# Side-chain choices in a minibinder for an Hpt domain

The site on the Hpt domain protein of Planctomycetes bacterium K23_9 posed a problem of mixed chemistry. Its helices carried aliphatic and aromatic side chains among acidic, basic and neutral polar groups, so a partner had to cover nonpolar surface while leaving the polar groups hydrogen-bonded or in water.

Target sequence: MTVAASPKSESIIDIDQALTFTGGDPEMLLSVAELFSEEGPLQLQAIGQSIDDVDAAGIQRTAHQLKGSVVIFGADRTAKAALDVEMMARSGDLSEISNAWMALQSEMKKLFAELKELPDRLASSNEDQIK

Starting 89-residue binder: MSKKEKLRELRARVGGGNIRLIAAIMVLQRYLEVGANRFPAEGQRERLREYRDDVPEDDVDVRDIIDELLEIVEEIIEELEEEEEAANQ

Backbone model:
Amino acid sequence: MTVAASPKSESIIDIDQALTFTGGDPEMLLSVAELFSEEGPLQLQAIGQSIDDVDAAGIQRTAHQLKGSVVIFGADRTAKAALDVEMMARSGDLSEISNAWMALQSEMKKLFAELKELPDRLASSNEDQIK
Amino acid sequence: MSKKEKLRELRARVGGGNIRLIAAIMVLQRYLEVGANRFPAEGQRERLREYRDDVPEDDVDVRDIIDELLEIVEEIIEELEEEEEAANQ
């Protein structure tokens, strides 16, 4: 029985865009994805810490950095959630920061899950091209 | 200073958290190792310009790193254009 019943319309990663950012090289994409899987959680923690500290400048810098990282993977929903956090910090109006932070955490969880599957997905596609 | 050495120094300045810049550096290092094609290199230039426009004005360190990366990619593109012209002679 198939385990690939998940609809593709809910995919967080846009593979074509991710390949564009990594020079069209699937092995480079996997290397970047591995690095982000290690560093992304640390960046998310840094945002959370800045929020706890009510450090608007820190929130802005760390959210902007995370937004730039997720753009590599074409993760538009995740990038929007990071942008919402960044813009609240930039404006100084943190009244909705808890909601924006929860949304960002939710989208990042989905992105991390797809990143874990990416090597298998690319290996399967590569096997289809052998010949 | 060679492009390869400059990229290594830029990587040290970026830190571990800016994956967007690290990915750009890795792609350019790959170009220097195995060669580049003009259109993908121009694509990297466009990606760096877009990121630069999105970086806050007070994040001088990131903007400076992007500008140095742009200089490197412009050199790569210029060399590719010279190679194409020489091949057409």
């Amino acid at each position: 029985m198939t385990v690939a019943a998940s609809p593709k319309s809910e995919s967080i990663i846009d593979i074509d865009q991710a390949l564009t950012f990594t020079g069209g090289d699937p092995e480079m994409l996997l290397s970047v994805a591995e690095l982000f899987s290690e560093e992304g959680p640390l960046q998310l923690q840094a945002i959370g810490q800045s929020i706890d500290d009510v450090d608007a400048a820190g929130i802005q810098r760390t959210a902007h950095q995370l937004k730039g990282s997720v753009v590599i993977f074409g993760a538009d929903r995740t990038a929007k959630a990071a942008l919402d956090v960044e813009m609240m910090a930039r404006s100084g109006d943190l009244s909705e920061i808890s909601n924006a932070w929860m949304a960002l955490q939710s989208e990042m969880k989905k992105l991390f899950a797809e990143l874990k599957e990416l090597p298998d997905r690319l290996a399967s596609s590569n096997e289809d091209q052998i010949k | 200073m060679s492009k390869k050495e400059k990229l290594r120094e830029l990587r040290a300045r970026v830190g571990g958290g800016n994956i967007r810049l690290i990915a750009a550096i890795m792609v350019l290092q790959r170009y220097l190792e195995v060669g580049a094609n003009r259109f993908p290199a121009e694509g990297q230039r466009e990606r760096l310009r877009e990121y630069r426009d999105d970086v806050p004005e007070d994040d001088v360190d990131v903007r400076d790193i992007i500008d140095e990366l742009l200089e490197i990619v412009e050199e790569i593109i210029e060399e590719l254009e010279e190679e194409e012209e020489a091949a057409n002679q």

Each step applied two swaps to the best design so far, so neither could be judged alone. All structures and effects on binding were computed, and none was tested experimentally.

## Binder helix 2 and its preceding loop

The first step combined N18->S and R20->H. Binder N18, in the loop, lay against target Q65, while R20, in helix 2, met target F21, G68 and I72. In this variant, the predicted interaction was weakened, and the starting design was retained. S18 had no stable contact, and H20 only hydrogen-bonded to the target G68 backbone. The shorter side chains probably covered less of the site.

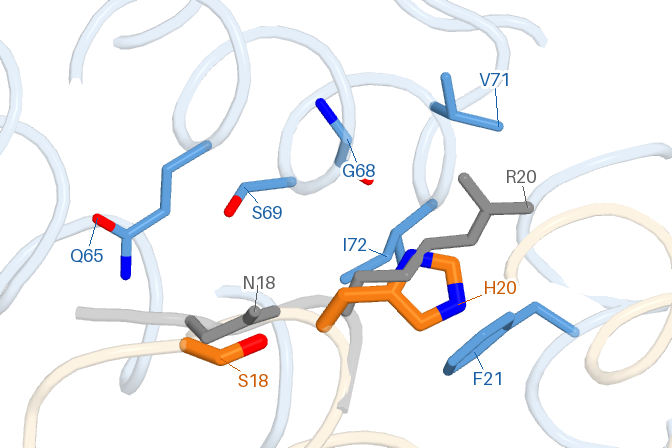
R20->H and N18->S near target F21, Q65, G68 and I72, with old side chains gray, new ones orange and target residues blue. In every panel, a dashed line is a polar contact in that particular model; the text counts only contacts that most of the models share.

Next came I19->V and Y31->F. Binder I19 touched target L35, F36, E39 and S69, with a backbone hydrogen bond to the last; Y31 grazed target G23. Carrying both swaps, the binder formed a stronger modeled interaction and became the best design so far. V19 kept those partners except S69, F31 settled against target G23, and binder R20 gained a hydrogen bond to the target G68 backbone. Removing a methyl group and a hydroxyl may have let the helix sit closer.

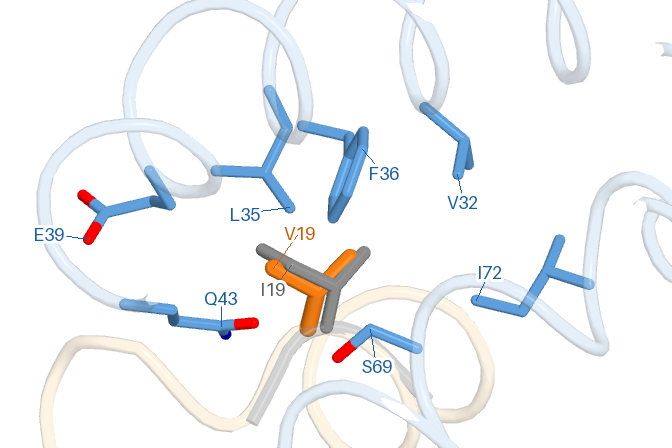
I19->V beside target L35, F36, E39 and S69.

V27->L and R30->M replaced a valine touching target T22 and M28 and an arginine that met M28 and formed salt bridges with target D25 and E27. If tested, this variant would be expected to fall far behind, and it was dropped. It could not be placed reliably on the target, so contacts offered no explanation, although methionine cannot form salt bridges.

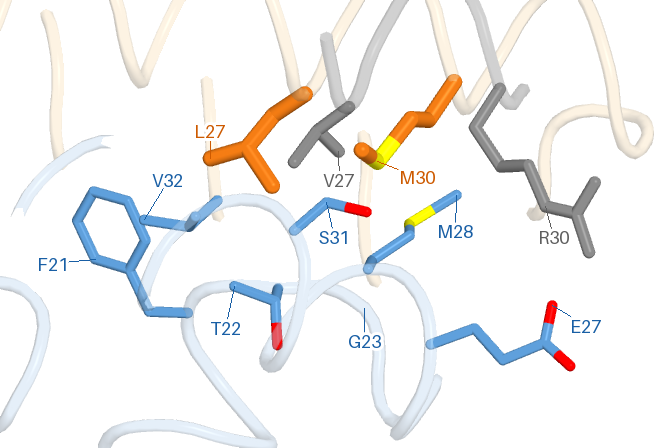
V27->L and R30->M with target T22, E27 and M28.

## Binder helices 2 and 3 and the flanking loops

In helix 3, Q44->L was paired with D53->P. Binder Q44 hydrogen-bonded to the backbone of target T20 and F21, whereas D53 had no regular partner. The effect was to reduce predicted binding greatly, and neither swap was kept. Neither new residue held a contact, and binder R20 lost its bond to target G68. Leucine lacks the amide those glutamine bonds required, and proline may have distorted the helix.

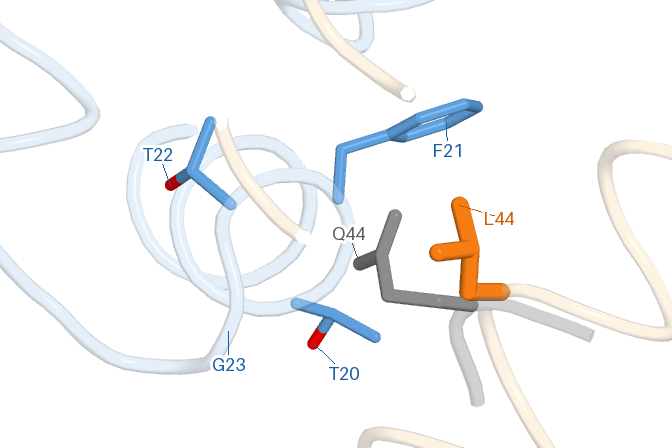
Q44->L near target T20 and F21.

R20->K and M26->F altered the arginine against target F21, G68 and I72 and the methionine against target M28, S31 and V32. Computed binding suffered severely, and the pair was discarded. K20 only skimmed target G68 and I72, F26 met target M28 and L35, and binder Q44 lost both hydrogen bonds. A rigid ring replacing a flexible chain may have displaced the binder, while lysine lacked arginine's flat guanidinium surface.

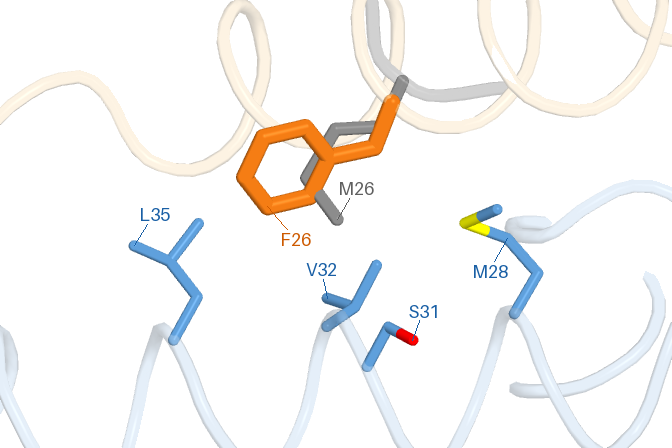
M26->F among target M28, S31, V32 and L35.

Q44->S shortened the side chain bonded to target T20 and F21, and D54->N neutralized one lightly touching target H64 and K67. In this variant, the modeled interaction was greatly weakened, so it was set aside. The binder adopted a different pose, with S44 grazing target M28 and N54 disengaged. Serine was probably too short to reproduce the glutamine's bonds.

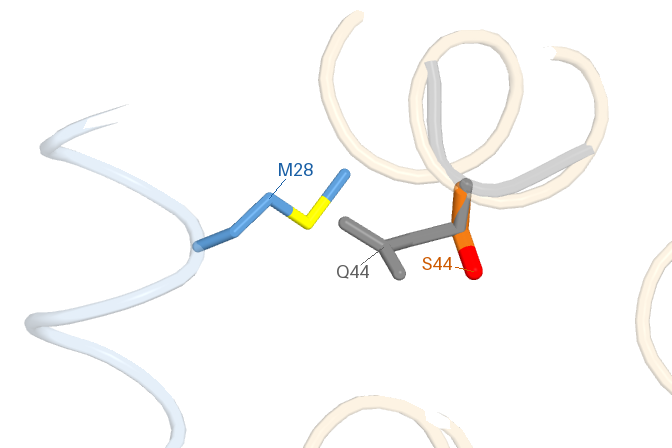
Q44->S near target M28, with the earlier binder superimposed on the variant's pose.

The following step introduced G17->Y and V27->I. The backbone of binder loop residue G17 hydrogen-bonded to target Q43 and Q65, and V27 touched target T22 and M28. With these swaps, the binder formed a weaker predicted interaction and was not retained. Y17 reached target L42, Q43 and A46 but lost the Q65 bond, while I27 kept valine's partners. The added surface apparently did not offset that loss and the loosening of binder F31 and Q44.

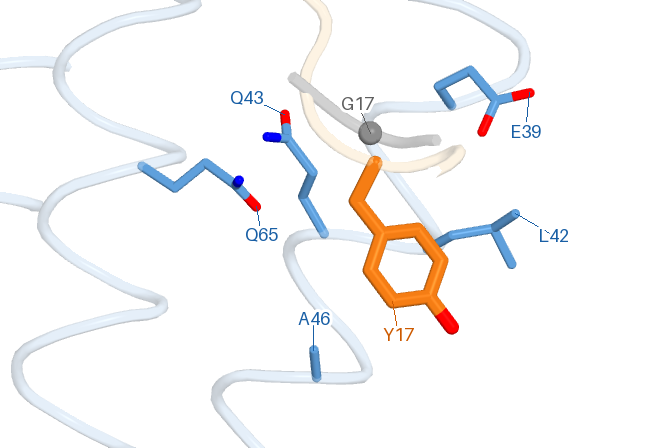
G17->Y with target L42, Q43, A46 and Q65.

M26->L and V27->L changed neighbors that together covered target T22, M28, S31 and V32. In a test, the pair would be predicted to trail the best design so far by a wide margin, and it was rejected. L27 preserved valine's contacts, but L26 merely brushed target M28 and L35, and binder F31 left target G23. Branched leucine may have followed this surface less closely than methionine.

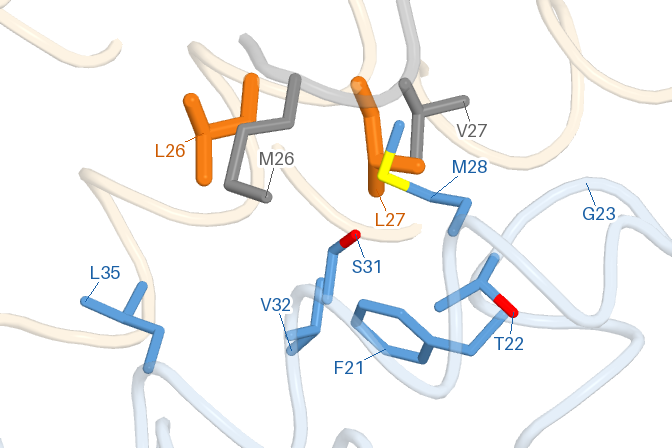
M26->L and V27->L facing target T22, M28, S31 and V32.

V27->A trimmed the side chain against target T22 and M28, while Q44->L removed the amide bonded to target T20 and F21. Their joint effect was a large reduction in computed binding, and both were dropped. A27 reached only target T22, and L44 made glancing contact without hydrogen bonds. Lost nonpolar contact may have compounded the loss of polar anchoring.

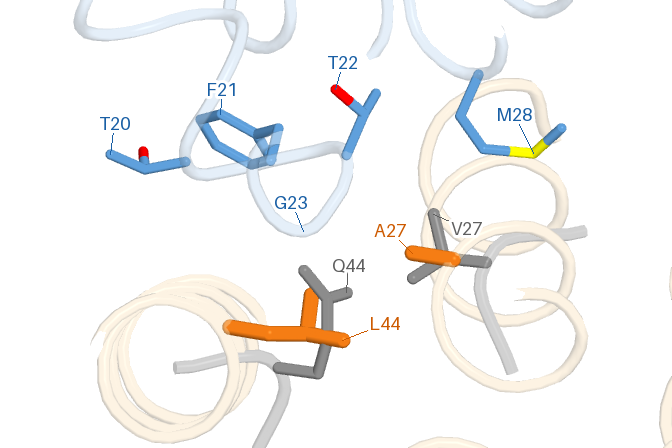
V27->A and Q44->L near target T20, F21, T22 and M28.

G17->A and D54->S changed the glycine bonded to target Q43 and Q65 and the aspartate skimming target H64 and K67. Predicted binding suffered, and neither was adopted. A17 kept only the Q43 bond, and S54 grazed H64. Both replacements tried for binder G17 lost the bond to target Q65, suggesting that it depended on glycine's small size or flexibility.

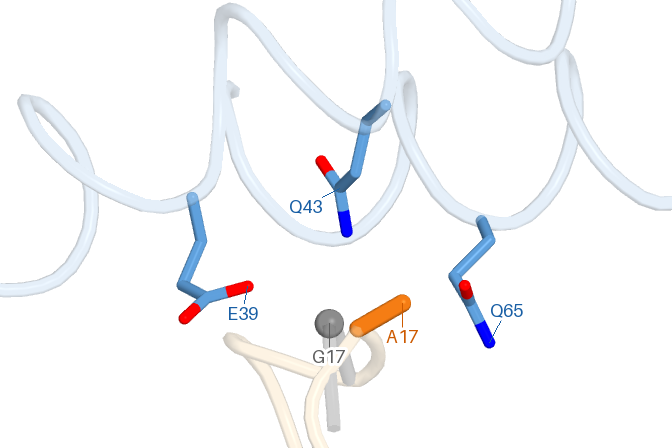
G17->A beside target E39, Q43 and Q65.

Q44->L, again removing the amide at target T20 and F21, was then combined with D59->E, at a binder loop position with no consistent partner. The modeled interaction was weakened, and the variant was not kept. L44 made only marginal contact, E59 remained free, and binder M26 lost target V32. Every variant lacking binder Q44 had fallen behind, which pointed to its hydrogen bonding as the likelier cause.

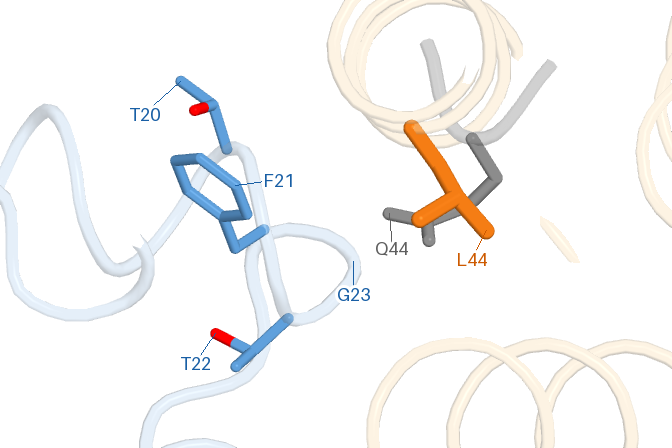
Q44->L with target T20, F21, T22 and G23.

M26->D and R47->P replaced the methionine against target M28, S31 and V32 and a helix 3 arginine against target F21. Carrying these, the binder formed a weaker computed interaction and was passed over. D26 retained only target M28, although P47 still met F21. A short carboxylate probably suited this largely nonpolar patch poorly, and proline may have strained its helix.

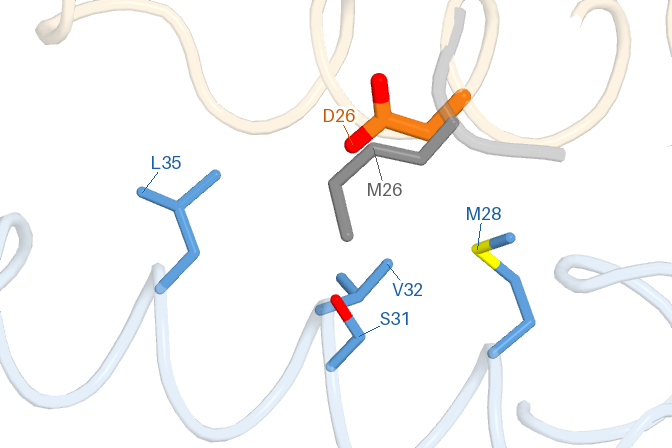
M26->D facing target M28, S31 and V32.

R30->P removed the arginine touching target M28 and paired with D25 and E27, while F31->A removed the ring over target G23. If tested, this design would be expected to finish far behind, so it was discarded. P30 kept the M28 contact without salt bridges, and A31 had no lasting contact. Lost charge pairing, lost surface and a disturbed helix 2 were all plausible causes.

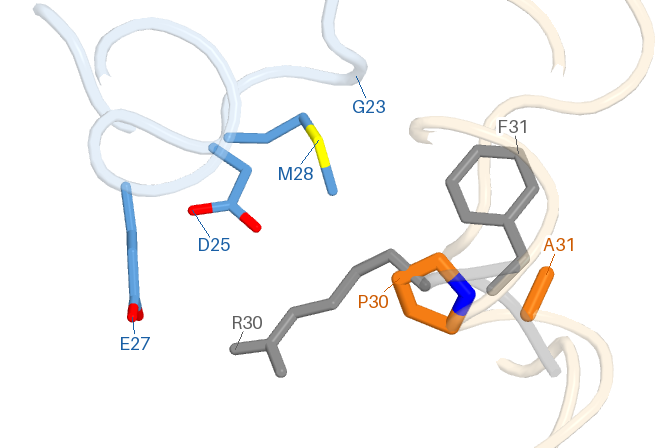
R30->P and F31->A near target G23, D25, E27 and M28.

## Around target F21, L35 and R61

The next step joined G43->Y in helix 3 with P56->F in the following loop. Binder G43 had no stable contact, and P56 rested on target H64. The effect was to improve predicted binding, making this the best design so far. Y43 lay against target T20 and F21, F56 spanned target Q60, R61 and H64, and binder D54 gained a hydrogen bond to H64. The added aromatic surface apparently outweighed the loss of contacts from binder R20 to target G68 and from binder V27 to target M28.

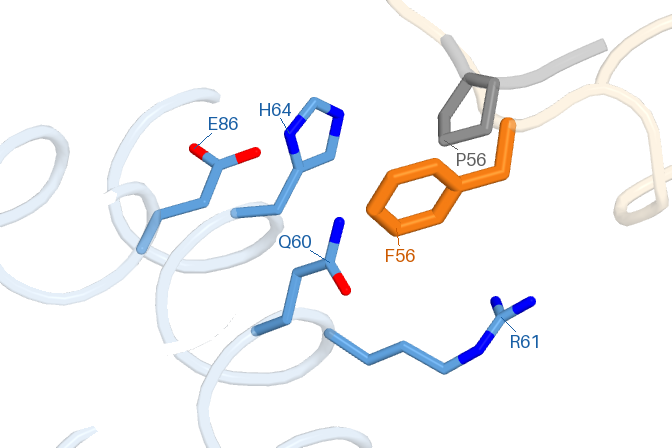
P56->F with target Q60, R61 and H64.

G16->L and V27->I enlarged a loop glycine grazing target E39 and the valine on target T22. Modeled binding was essentially unaffected, and the swaps were not carried forward. L16 still only skimmed E39, I27 added target M28, and binder R30 gained a salt bridge to target E27. These additions brought no clear benefit, but isoleucine seemed tolerated here, perhaps because it branches like valine.

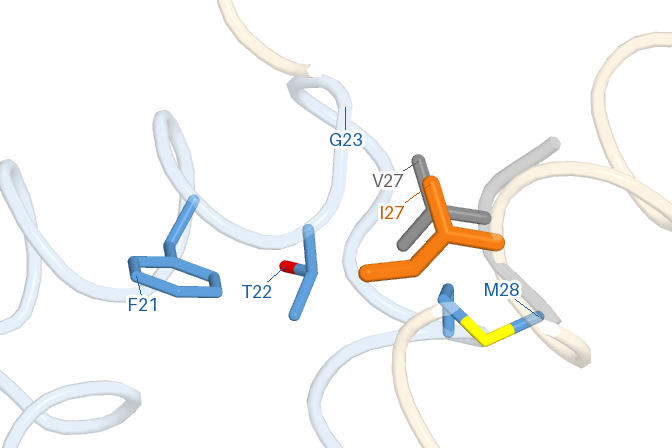
V27->I beside target T22 and M28.

Y43->W and D59->L replaced the tyrosine on target T20 and F21 and an aspartate that by then formed a salt bridge with target R61. In this variant, the predicted interaction was greatly weakened, and both swaps were dropped. No dependable bound arrangement emerged, leaving it unresolved whether the larger ring or the lost charge mattered.

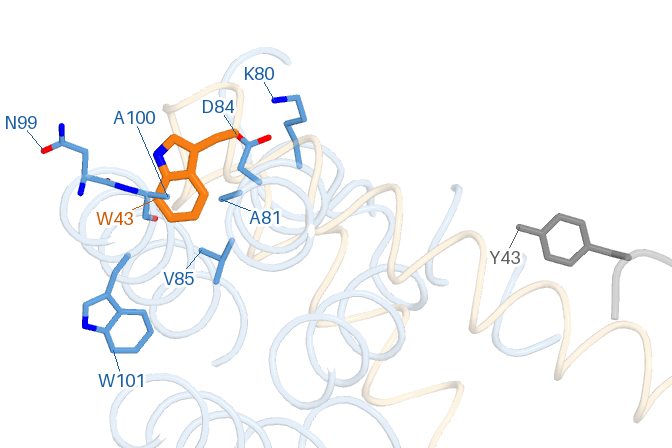
Y43->W with the variant superimposed on the earlier design's pose, showing target K80, D84 and W101.

G16->F and V27->Q revisited the glycine at the edge of target E39 and the valine against target T22. With this pair, the binder formed a far weaker modeled interaction and was set aside. F16 found no regular partner. Q27 touched target T22 and M28 and hydrogen-bonded to the F21 backbone, but binder R20 and F31 lost target F21 and G23, respectively. Accommodating a longer, polar side chain may have cost more than the new bond returned.

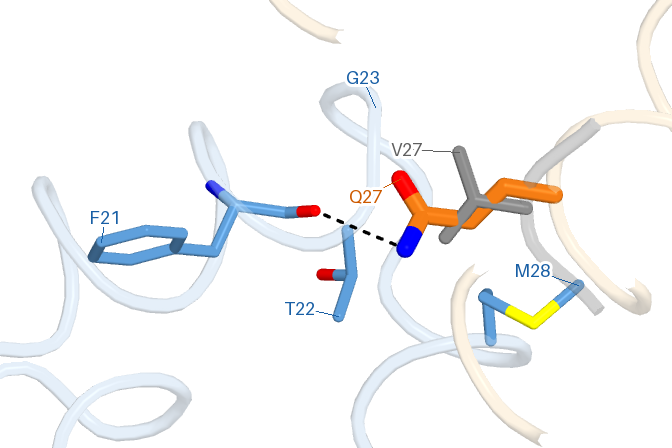
V27->Q near target F21, T22 and M28.

I22->V and A23->R altered helix 2 residues resting on target L35 and V32, respectively. In a test, the variant would be predicted to come out far behind, and it was rejected. Its placement was too uncertain to assign contacts, though a long, charged arginine plausibly did not fit the nonpolar space occupied by alanine.

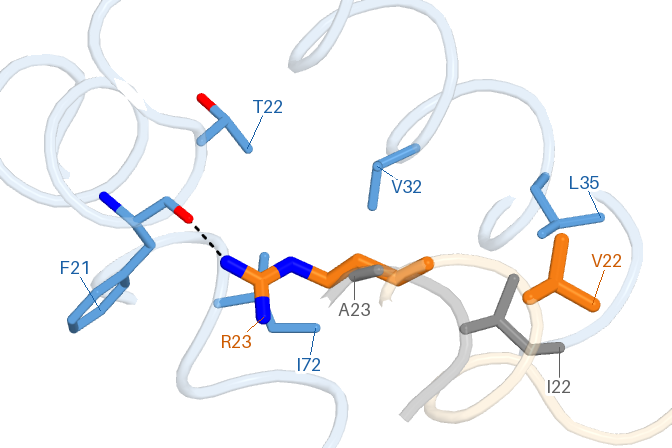
I22->V and A23->R with target F21, V32 and L35.

R47->F and D59->E changed the arginine against target F21 and the aspartate paired with target R61. Predicted binding improved, and both swaps were kept. F47 contacted target F21 and I72, while binder R20 shifted from those residues to target G68, and binder A23 and V27 also reached F21. E59 only brushed target R61, so a more complete nonpolar cluster around target F21 seemed the likelier explanation, although the swaps were not separated.

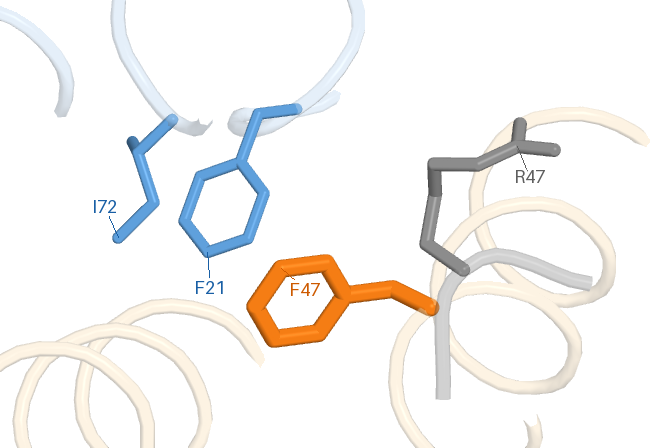
R47->F beside target F21 and I72.

## The interface as a whole

The best design overall carried I19->V, Y31->F, G43->Y, R47->F, P56->F and D59->E, and was predicted to bind far better than the starting design, with a confidently modeled interface.

Final sequence: MSKKEKLRELRARVGGGNVRLIAAIMVLQRFLEVGANRFPAEYQREFLREYRDDVFEDEVDVRDIIDELLEIVEEIIEELEEEEEAANQ

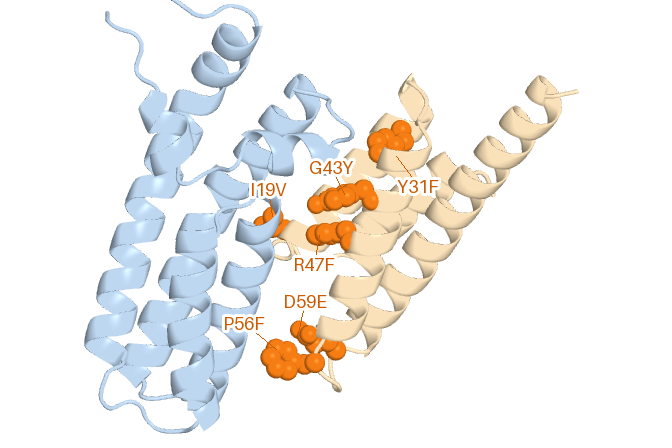
The whole final complex, with the target pale blue, the binder pale orange and side chains that differ from the start as orange spheres.

The predictions favored compact nonpolar side chains along binder helix 2: V19, I22, A23 and V27, facing target F21, T22, V32, L35 and F36, with flexible binder M26 across target M28, S31 and V32. They favored aromatic rings around this core, with binder F31 over target G23, binder Y43 and F47 around target F21, and binder F56 against target Q60, R61 and H64. The preferred polar anchors were the binder G17 backbone at target Q43 and Q65, the positive charge of binder R30 at target D25, and the binder Q44 amide at the target F21 backbone. Binder D54 and D58 added polar contacts with target H64 and R61.

Although paired swaps left individual contributions uncertain, the predictions argued against charge at binder positions 23 and 26, leucine, alanine or glutamine at 27, new prolines within the helices, and replacement of binder G17, R20, M26, R30 or Q44. They favored added bulk where it reached more target surface while leaving the polar anchors in place.